Nanobody binding to a DUF6985 domain-containing protein

The surface this nanobody covers consists of several strands, the loops around them and a short helical stretch near the end of the chain. It belongs to a DUF6985 domain-containing protein from Coriobacteriia, and the sequence shown may be one domain of that protein.

Target sequence: MSKVDKTIWGRKLQLKVIYDCFEDEKIAPSQEKALSSFLGDCPEVELSLASLKNYCEKHSAGKIKADDIDNVYKYVVPRSIFVMRKPKGAVALLCDFKFDIEHGIAIVFKDGRLESITTQNAVM

Starting nanobody: QVQLVESGGGLVQPGGRLRLSCAASGFTTSPNLMQWYRQSPGTERELVAAIIWSGGSTDYGDSVKGRFTISRDNAKTTVYLEMNSLKPEDTATYYCSAFNLEGLYWGRGTQVTVSS

Predicted complex (target, then binder):
């Protein structure tokens, strides 16, 4: 059971690592590589902030504007890193989400680039 | 330790019905999501149905929409899959999974065979 350290949006976090594996499956080499790449220098996490703010606005039912978000942690709190089996090379940053506590947020990065921002269940 | 135990699988004729159960235990943090997946030999696992534990929102794979219903019993930490109008294509091992921000957990599966 492991947690990893990573600075995300200016805050140092300890994040749980969850692998997308069946009970009897081994962690795939592509999953190990994807995690290592994400934990290294992944500048797209910081660059994704604008897209994340737009997502927050879209799902706020008109309560906030993306341009007015100065502290994204008021709305989005990363909790876990989900190492996806498909697509290969993909990692999802799983977050609590103020405007949708039930579904949360999954920020998907593939090969070091932002792939999508979606719900946690959608990446399962 | 988290354990998921599926039951209710079996052999059924086309057009028949089955009810699967998944009893969950050992969570220190309640699941956020519980799901049913299925897999036939030589294929990738396929999402069948999902339920968000807190709000009860459900989602279904396209191939089972309208025929299968997922439900839950919070008091027992159990999810069910009601399977109606079964087809030979539904033949698979059905797996229960549970997710929270601490982990992703799987049961051992229960076999469903739809054959005349």
């Amino acid at each position: 059971m492991s947690k990893v350290d990573k600075t995300i949006w200016g805050r140092k976090l300890q994040l749980k690592v969850i692998y997308d594996c069946f009970e009897d499956e081994k962690i795939a080499p592509s999953q190990e590589k994807a995690l290592s790449s994400f934990l290294g220098d992944c500048p797209e996490v910081e660059l994704s902030l604008a897209s994340l703010k737009n997502y927050c606005e879209k799902h706020s039912a008109g309560k906030i504007k993306a341009d007015d978000i100065d502290n994204v942690y008021k709305y989005v709190v990363p909790r876990s890193i989900f190492v996806m089996r498909k697509p290969k090379g993909a990692v999802a940053l799983l977050c609590d989400f103020k405007f949708d506590i039930e579904h949360g947020i999954a920020i998907v990065f593939k090969d070091g680039r932002l792939e999508s921002i979606t719900t946690q269940n959608a990446v399962m | 330790q988290v354990q998921l135990v599926e039951s209710g699988g079996g052999l059924v004729q086309p057009g028949g019905r089955l009810r699967l159960s998944c009893a969950a235990s050992g969570f220190t943090t309640s699941p956020n999501l519980m799901q049913w997946y299925r897999q036939s030999p030589g294929t990738e696992r396929e999402l069948v149905a999902a339920i968000i534990w807190s709000g009860g929102s459900t989602d279904y794979g396209d191939s089972v929409k309208g025929r299968f219903t997922i439900s839950r019993d919070n008091a027992k930490t159990t999810v069910y899959l009601e399977m109606n109008s079964l087809k030979p294509e539904d033949t698979a091992t059905y797996y229960c999974s549970a997710f929270n921000l601490e982990g992703l957990y799987w049961g051992r599966g229960t076999q469903v065979t739809v054959s005349s």

All structures and binding changes described here are computed predictions, not laboratory observations. Residues are numbered sequentially along each chain, not by an antibody scheme, and both chains start with a glutamate at position 102. Each design mutates the running best, initially the starting nanobody, and is compared with it. CDR2 and CDR3 are the binder's second and third recognition loops.

1. This design changes binder glycine 55 to serine in CDR2 and leucine 101 to glycine in CDR3. Gly55 grazes target Glu102, while Leu101 rests against target Arg79 and Leu94 and hydrogen bonds through its backbone to target Ser80. Do these mutations hurt predicted binding? Result: Yes, predicted binding suffers greatly, and the starting nanobody remains the running best. The variant has no reliable placement on the target. Removing the leucine side chain may cost packing and loosen CDR3, but either mutation could be responsible.

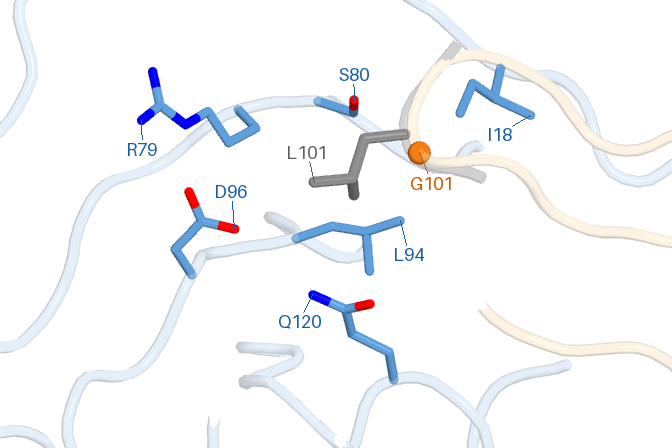
Leucine 101 to glycine is overlaid on the earlier pose near target Arg79, Ser80 and Leu94, with old side chains gray, new ones orange and target residues blue. These views use one predicted model apiece and draw its polar contacts as dashes; the discussion ignores those that don't recur across predictions.

2. In CDR3, binder Glu102 forms a salt bridge with target Lys16. Is predicted binding diminished in the glutamate 102 to glycine variant? Result: Yes, it is predicted to be sharply diminished, and the mutation is dropped. No dependable bound arrangement emerges. Glycine cannot pair with the lysine's positive charge, and its flexibility may also unsettle the loop.

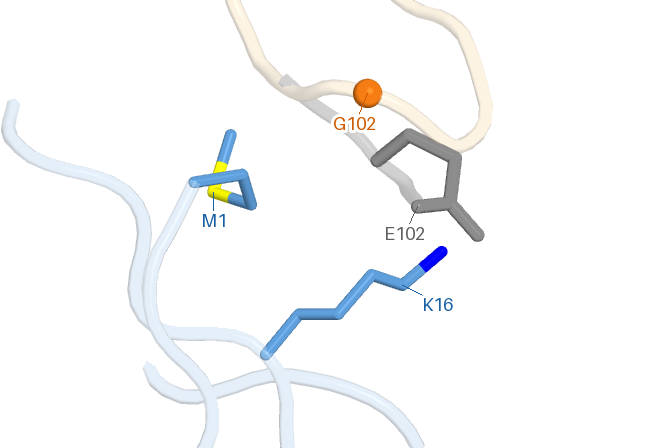
Binder glutamate 102 to glycine is shown with target Met1 and Lys16.

3. Binder Ser54, in CDR2, only brushes target Glu102. Does the serine 54 to arginine variant lose or gain predicted affinity relative to the running best? Result: It gains predicted affinity and becomes the running best. Arg54 lies against target Glu102. Its longer reach and positive charge plausibly suit this acidic loop residue, although the modelled contact is packing and not a salt bridge.

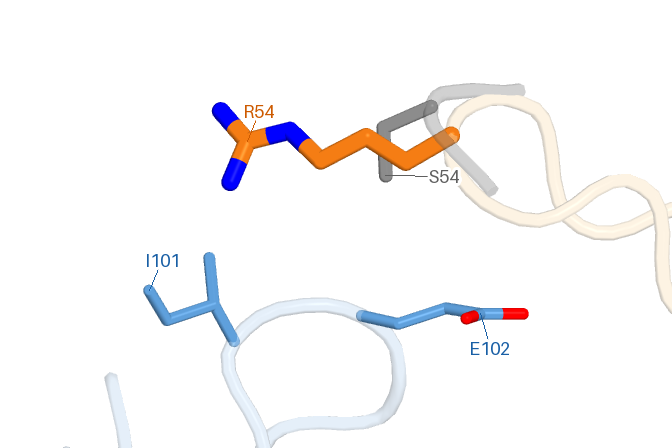
Serine 54 to arginine is shown with target Ile101 and Glu102.

4. Binder Gly55 sits in CDR2, just within reach of target Glu102. Is changing glycine 55 to aspartate expected to hurt binding? Result: Yes, modelled binding suffers badly, so glycine stays. The nanobody's position on the target becomes uncertain. Aspartate may repel the target glutamate, or the turn may need a backbone shape that glycine adopts most easily.

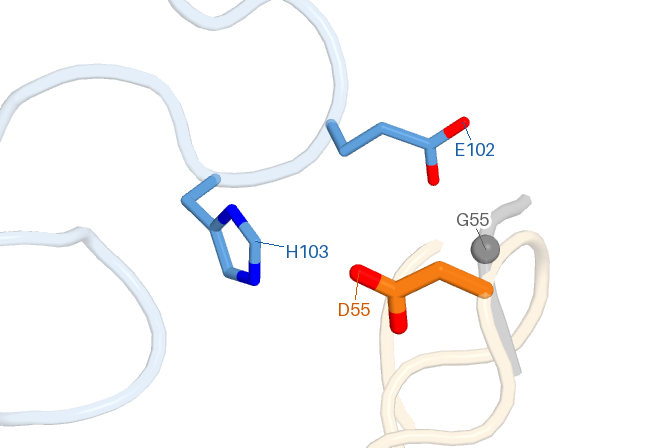
Glycine 55 to aspartate appears beside target Glu102 and His103.

5. The same binder glycine, with its faint contact to target Glu102, now receives an uncharged side chain. Is modelled binding diminished in the glycine 55 to asparagine variant? Result: Yes, it is greatly diminished in the prediction, and the running best stands. Again there is no trustworthy complex. Since asparagine and aspartate both fare poorly, backbone shape or crowding is a likelier explanation than charge alone.

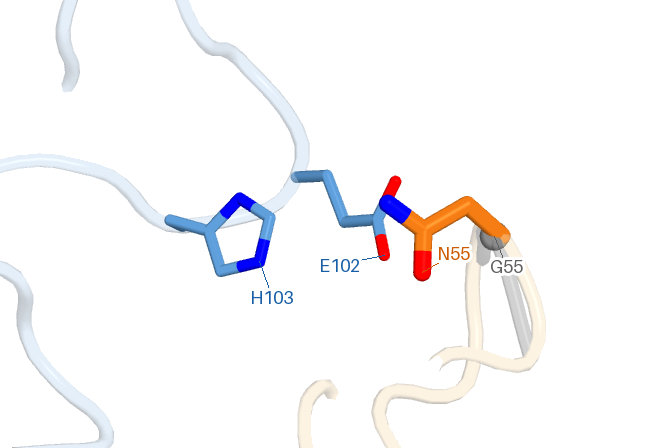
Glycine 55 to asparagine is overlaid on the earlier pose beside target Glu102 and His103.

6. This design changes binder isoleucine 52 to phenylalanine in CDR2 and leucine 104 to phenylalanine in CDR3. Ile52 lies against target Glu102, His103 and Asn121, and Leu104 against target Phe82. Is predicted affinity lost or gained? Result: Predicted affinity is gained, and both mutations are carried forward. Phe52 keeps the same partners, while Phe104 reaches target Asp20 and Met124 as well as Phe82. Elsewhere, binder Glu44 gains a salt bridge with target Arg85, and the binder's Gly56 backbone gains a hydrogen bond to target Glu102. Binder Asn32 loses its hydrogen bond to target Gln120, and binder Leu33 its packing against target Asn121. The broader rings may fill the interface better, but neither mutation can be credited alone.

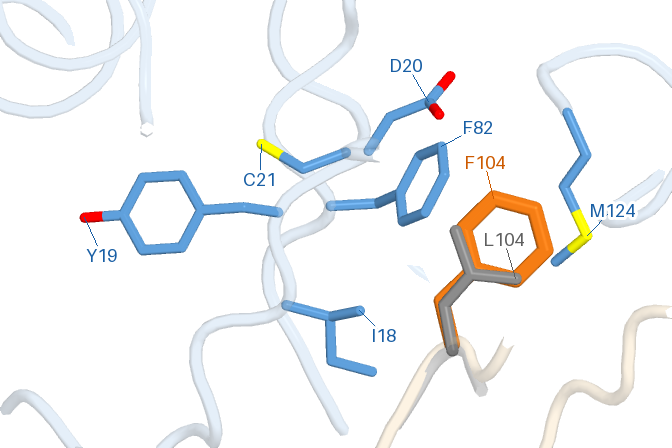
Leucine 104 to phenylalanine is shown among target Asp20, Phe82 and Met124.

7. In the running best, binder Glu102 makes only light contact with target Lys16 and Ile18. Does changing glutamate 102 to tyrosine hurt predicted binding? Result: Yes, predicted binding suffers heavily, and glutamate is kept. The variant cannot be placed with confidence. Tyrosine and glycine both remove the negative charge, so attraction to target Lys16 may matter even when direct contact is slight.

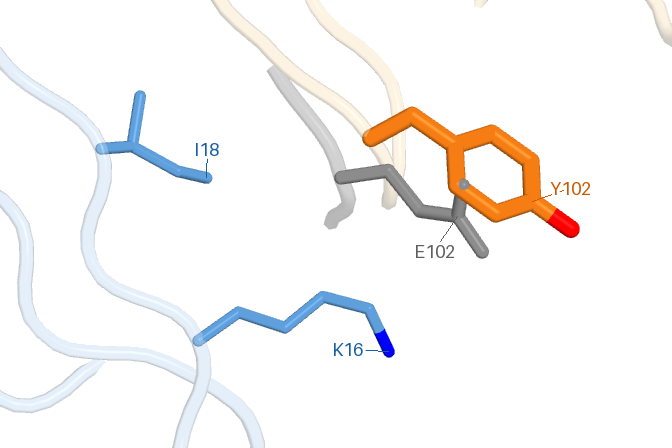
Binder glutamate 102 to tyrosine appears with target Lys16 and Ile18.

8. Binder Leu101 rests against Arg79 and Leu94 on the target's strands. Is predicted binding diminished in the leucine 101 to histidine variant? Result: No, it is predicted to be enhanced, and this design becomes the running best. His101 retains both packing partners and hydrogen bonds to target Ser80, while binder Asp59 gains a hydrogen bond to target Asn121. A compact ring with polar nitrogens probably suits a patch that mixes hydrophobic and polar groups.

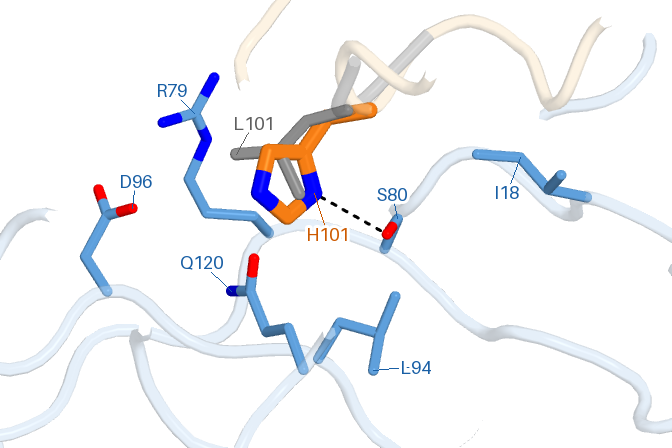
Leucine 101 to histidine is shown with target Arg79, Ser80 and Leu94.

9. In CDR2, binder Gly56 hydrogen bonds through its backbone to target Glu102. Does the glycine 56 to phenylalanine variant lose or gain computed affinity? Result: It loses a great deal of computed affinity and is set aside. With no reliable complex to inspect, one possible reason is that the bulky ring distorts the turn that presents this backbone to the target.

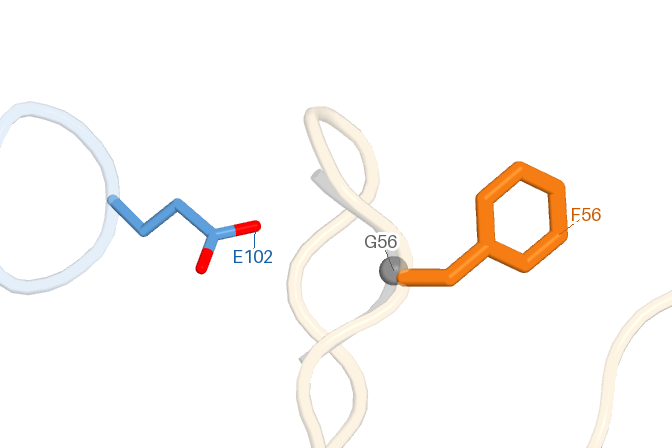
Glycine 56 to phenylalanine is overlaid on the earlier pose near target Glu102.

10. Changing binder glycine 56 to serine puts a much smaller side chain at that backbone contact with target Glu102. Is it expected to hurt binding? Result: Yes, modelled binding suffers severely, and the running best is unchanged. The bound position is again uncertain. That even serine is disfavored suggests a need for glycine's backbone freedom, beyond any problem of bulk.

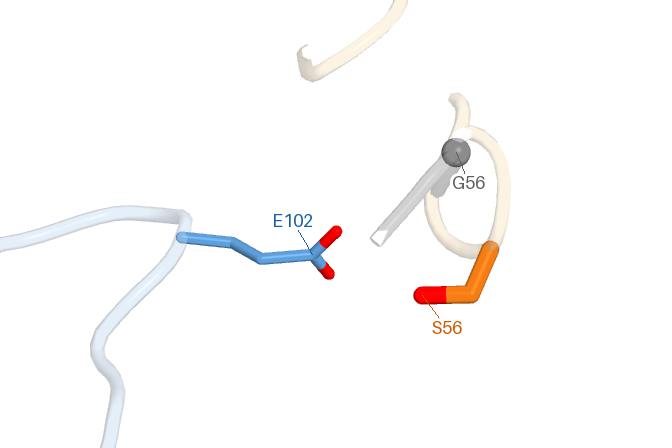
Glycine 56 to serine is laid onto the earlier pose beside target Glu102.

11. The next mutation, binder glycine 56 to aspartate, adds a charge where the backbone bonds to target Glu102. Is computed binding diminished? Result: Yes, computed binding is much diminished, and the mutation is discarded. No convincing complex emerges. Repulsion between the acids could contribute, but a disturbed turn would also explain the uncharged replacements.

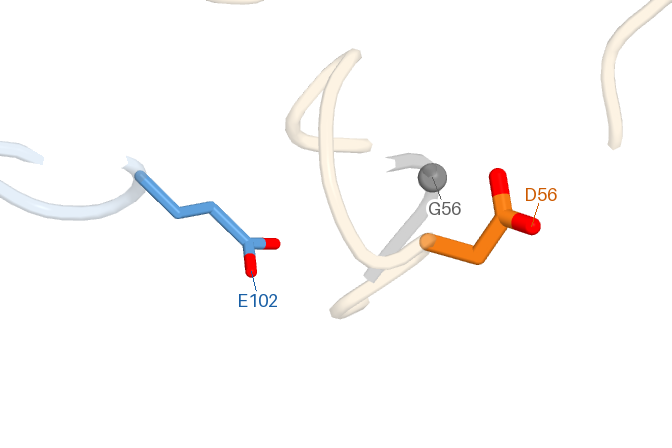
Glycine 56 to aspartate is shown with target Glu102.

12. This design changes binder phenylalanine 52 to tyrosine and arginine 54 to isoleucine. Phe52 lies against target Glu102, His103 and Asn121, while Arg54 by now only skims target Glu102. Does the variant lose or gain predicted affinity? Result: Neither, as predicted affinity is about the same, and the running best stays. Tyr52 keeps the same partners, and Ile54 lightly touches target Ile101 and Glu102. Either ring seems to fit, and arginine may be dispensable at this stage, though opposing effects could be cancelling.

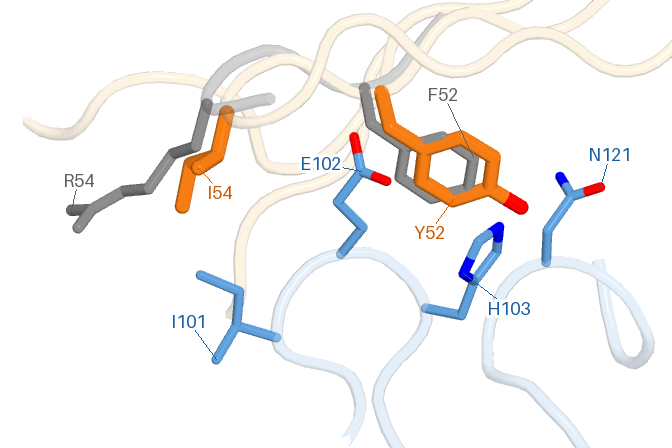
Phenylalanine 52 to tyrosine and arginine 54 to isoleucine appear with target Ile101, Glu102, His103 and Asn121.

13. Here the binder's CDR3 mutations are histidine 101 to leucine and glycine 103 to phenylalanine. His101 contacts target Arg79 and Leu94 and hydrogen bonds to target Ser80, while Gly103 grazes target Ile18. Does the pair hurt predicted binding? Result: Yes, predicted binding suffers greatly, and neither mutation is kept. The variant has no dependable placement. Returning to leucine gives up an earlier gain, but design 6 forms a modelled complex with it, which points to crowding or strain from binder Phe103 as the further problem.

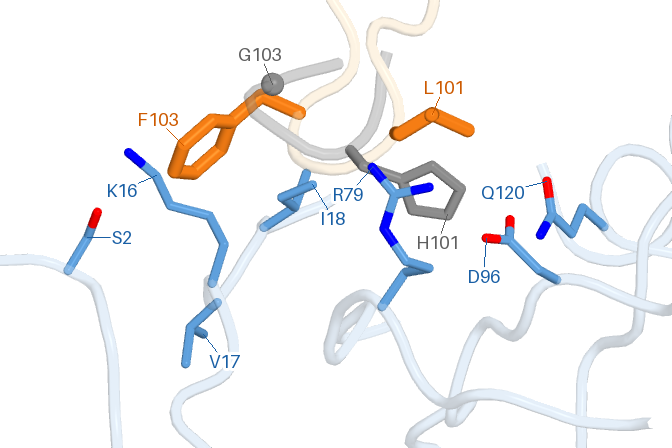
Histidine 101 to leucine and glycine 103 to phenylalanine are overlaid on the earlier pose near target Lys16, Ile18 and Arg79.

14. Binder Gly56 still offers its backbone to target Glu102. Is modelled binding diminished in the glycine 56 to asparagine variant? Result: Yes, modelled binding is strongly diminished, and glycine remains. The complex cannot be confidently modelled. Asparagine can often stand in for glycine in turns, so this position seems to have especially tight limits on shape or space.

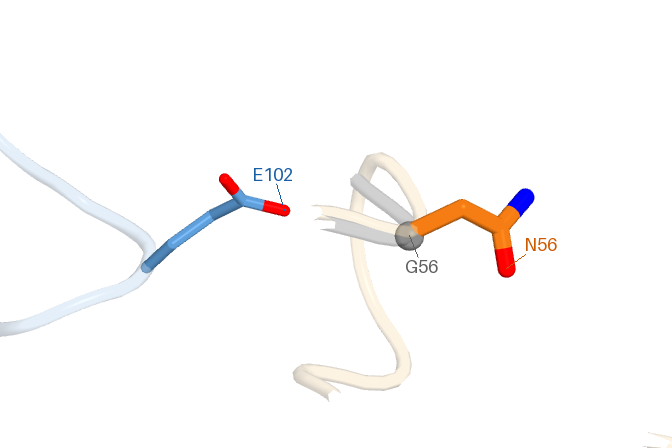
Glycine 56 to asparagine is superimposed on the earlier pose by target Glu102.

15. This design changes binder arginine 54 to asparagine and histidine 101 to tryptophan. Arg54 brushes target Glu102, while His101 sits against target Arg79 and Leu94 and bonds to target Ser80. Is affinity predicted to be lost or gained? Result: A large loss is predicted, and the running best holds. No reliable contacts are available to explain it. Tryptophan may be too large for the histidine's site, but the mutations are not tested separately.

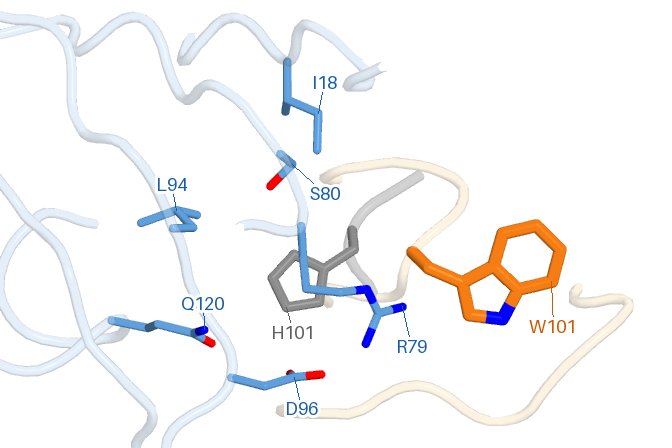
Histidine 101 to tryptophan is overlaid on the earlier pose near target Arg79, Ser80 and Leu94.

16. The binder's CDR2 mutations here are phenylalanine 52 to alanine and glycine 56 to glutamate. Phe52 covers target Glu102, His103 and Asn121, and the Gly56 backbone bonds to target Glu102. Do the changes hurt predicted binding? Result: Yes, predicted binding suffers badly, and both are dropped. The nanobody finds no convincing position. Alanine probably sacrifices the ring's packing, although the other Gly56 variants suggest that losing glycine could be enough.

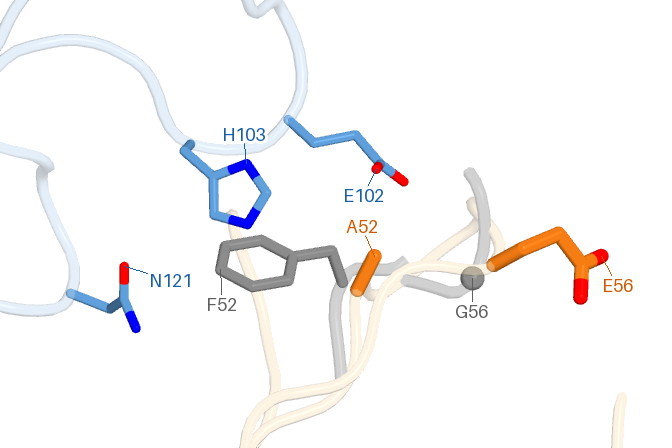
Phenylalanine 52 to alanine and glycine 56 to glutamate are overlaid on the earlier pose near target Glu102, His103 and Asn121.

The overall best is design 8, which carries isoleucine 52 to phenylalanine, serine 54 to arginine, leucine 101 to histidine and leucine 104 to phenylalanine. Its predicted binding is far better than the starting nanobody's, and its interface is modelled with confidence.

Final sequence: QVQLVESGGGLVQPGGRLRLSCAASGFTTSPNLMQWYRQSPGTERELVAAIFWRGGSTDYGDSVKGRFTISRDNAKTTVYLEMNSLKPEDTATYYCSAFNHEGFYWGRGTQVTVSS

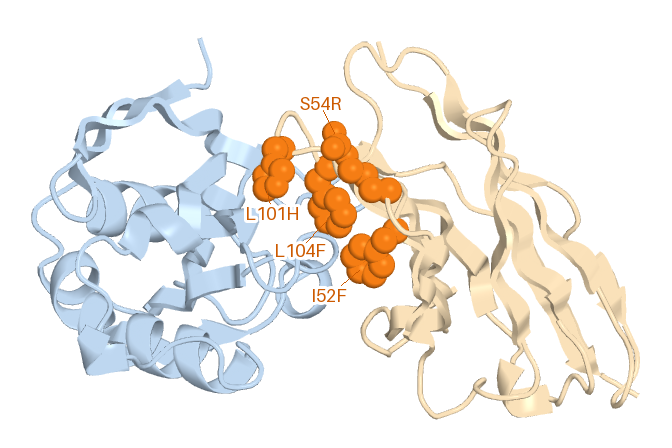
The whole final complex shows the target in pale blue and the binder in pale orange, with side chains that differ from the start as orange spheres.

Against the target's strands, the predictions favor rings of suitable size in CDR3. Binder His101 combines packing with a hydrogen bond to target Ser80, binder Phe104 covers target Asp20, Phe82 and Met124, and the unchanged binder Phe99 meets target Ile18, Leu94 and Met124. Glutamate is favored at binder position 102, where it pairs with target Lys16.

Around target Glu102, the predictions favor an aromatic residue at binder position 52, a gain seen only together with Phe104, and an intact turn in which binder Gly55, Gly56 and Ser57 supply backbone hydrogen bonds. Arginine improves on serine at binder position 54, though isoleucine does about as well alongside Tyr52. Nearby, binder Asp59 hydrogen bonds to target Asn121.

The framework also carries part of the modelled interface, although no design tests it. Binder Glu44 pairs with target Arg85 and Lys86, and binder Arg45 with target Asp20. Binder Tyr37 bonds to the backbone of target Met124, while binder Tyr95 and Trp106 lie against target Phe22.

The predictions disfavor replacing binder Gly55 or Gly56, or exchanging binder Glu102 for glycine or tyrosine. With less certainty, because these mutations come only in pairs, they also argue against glycine or tryptophan at binder position 101, phenylalanine at 103 and alanine at 52.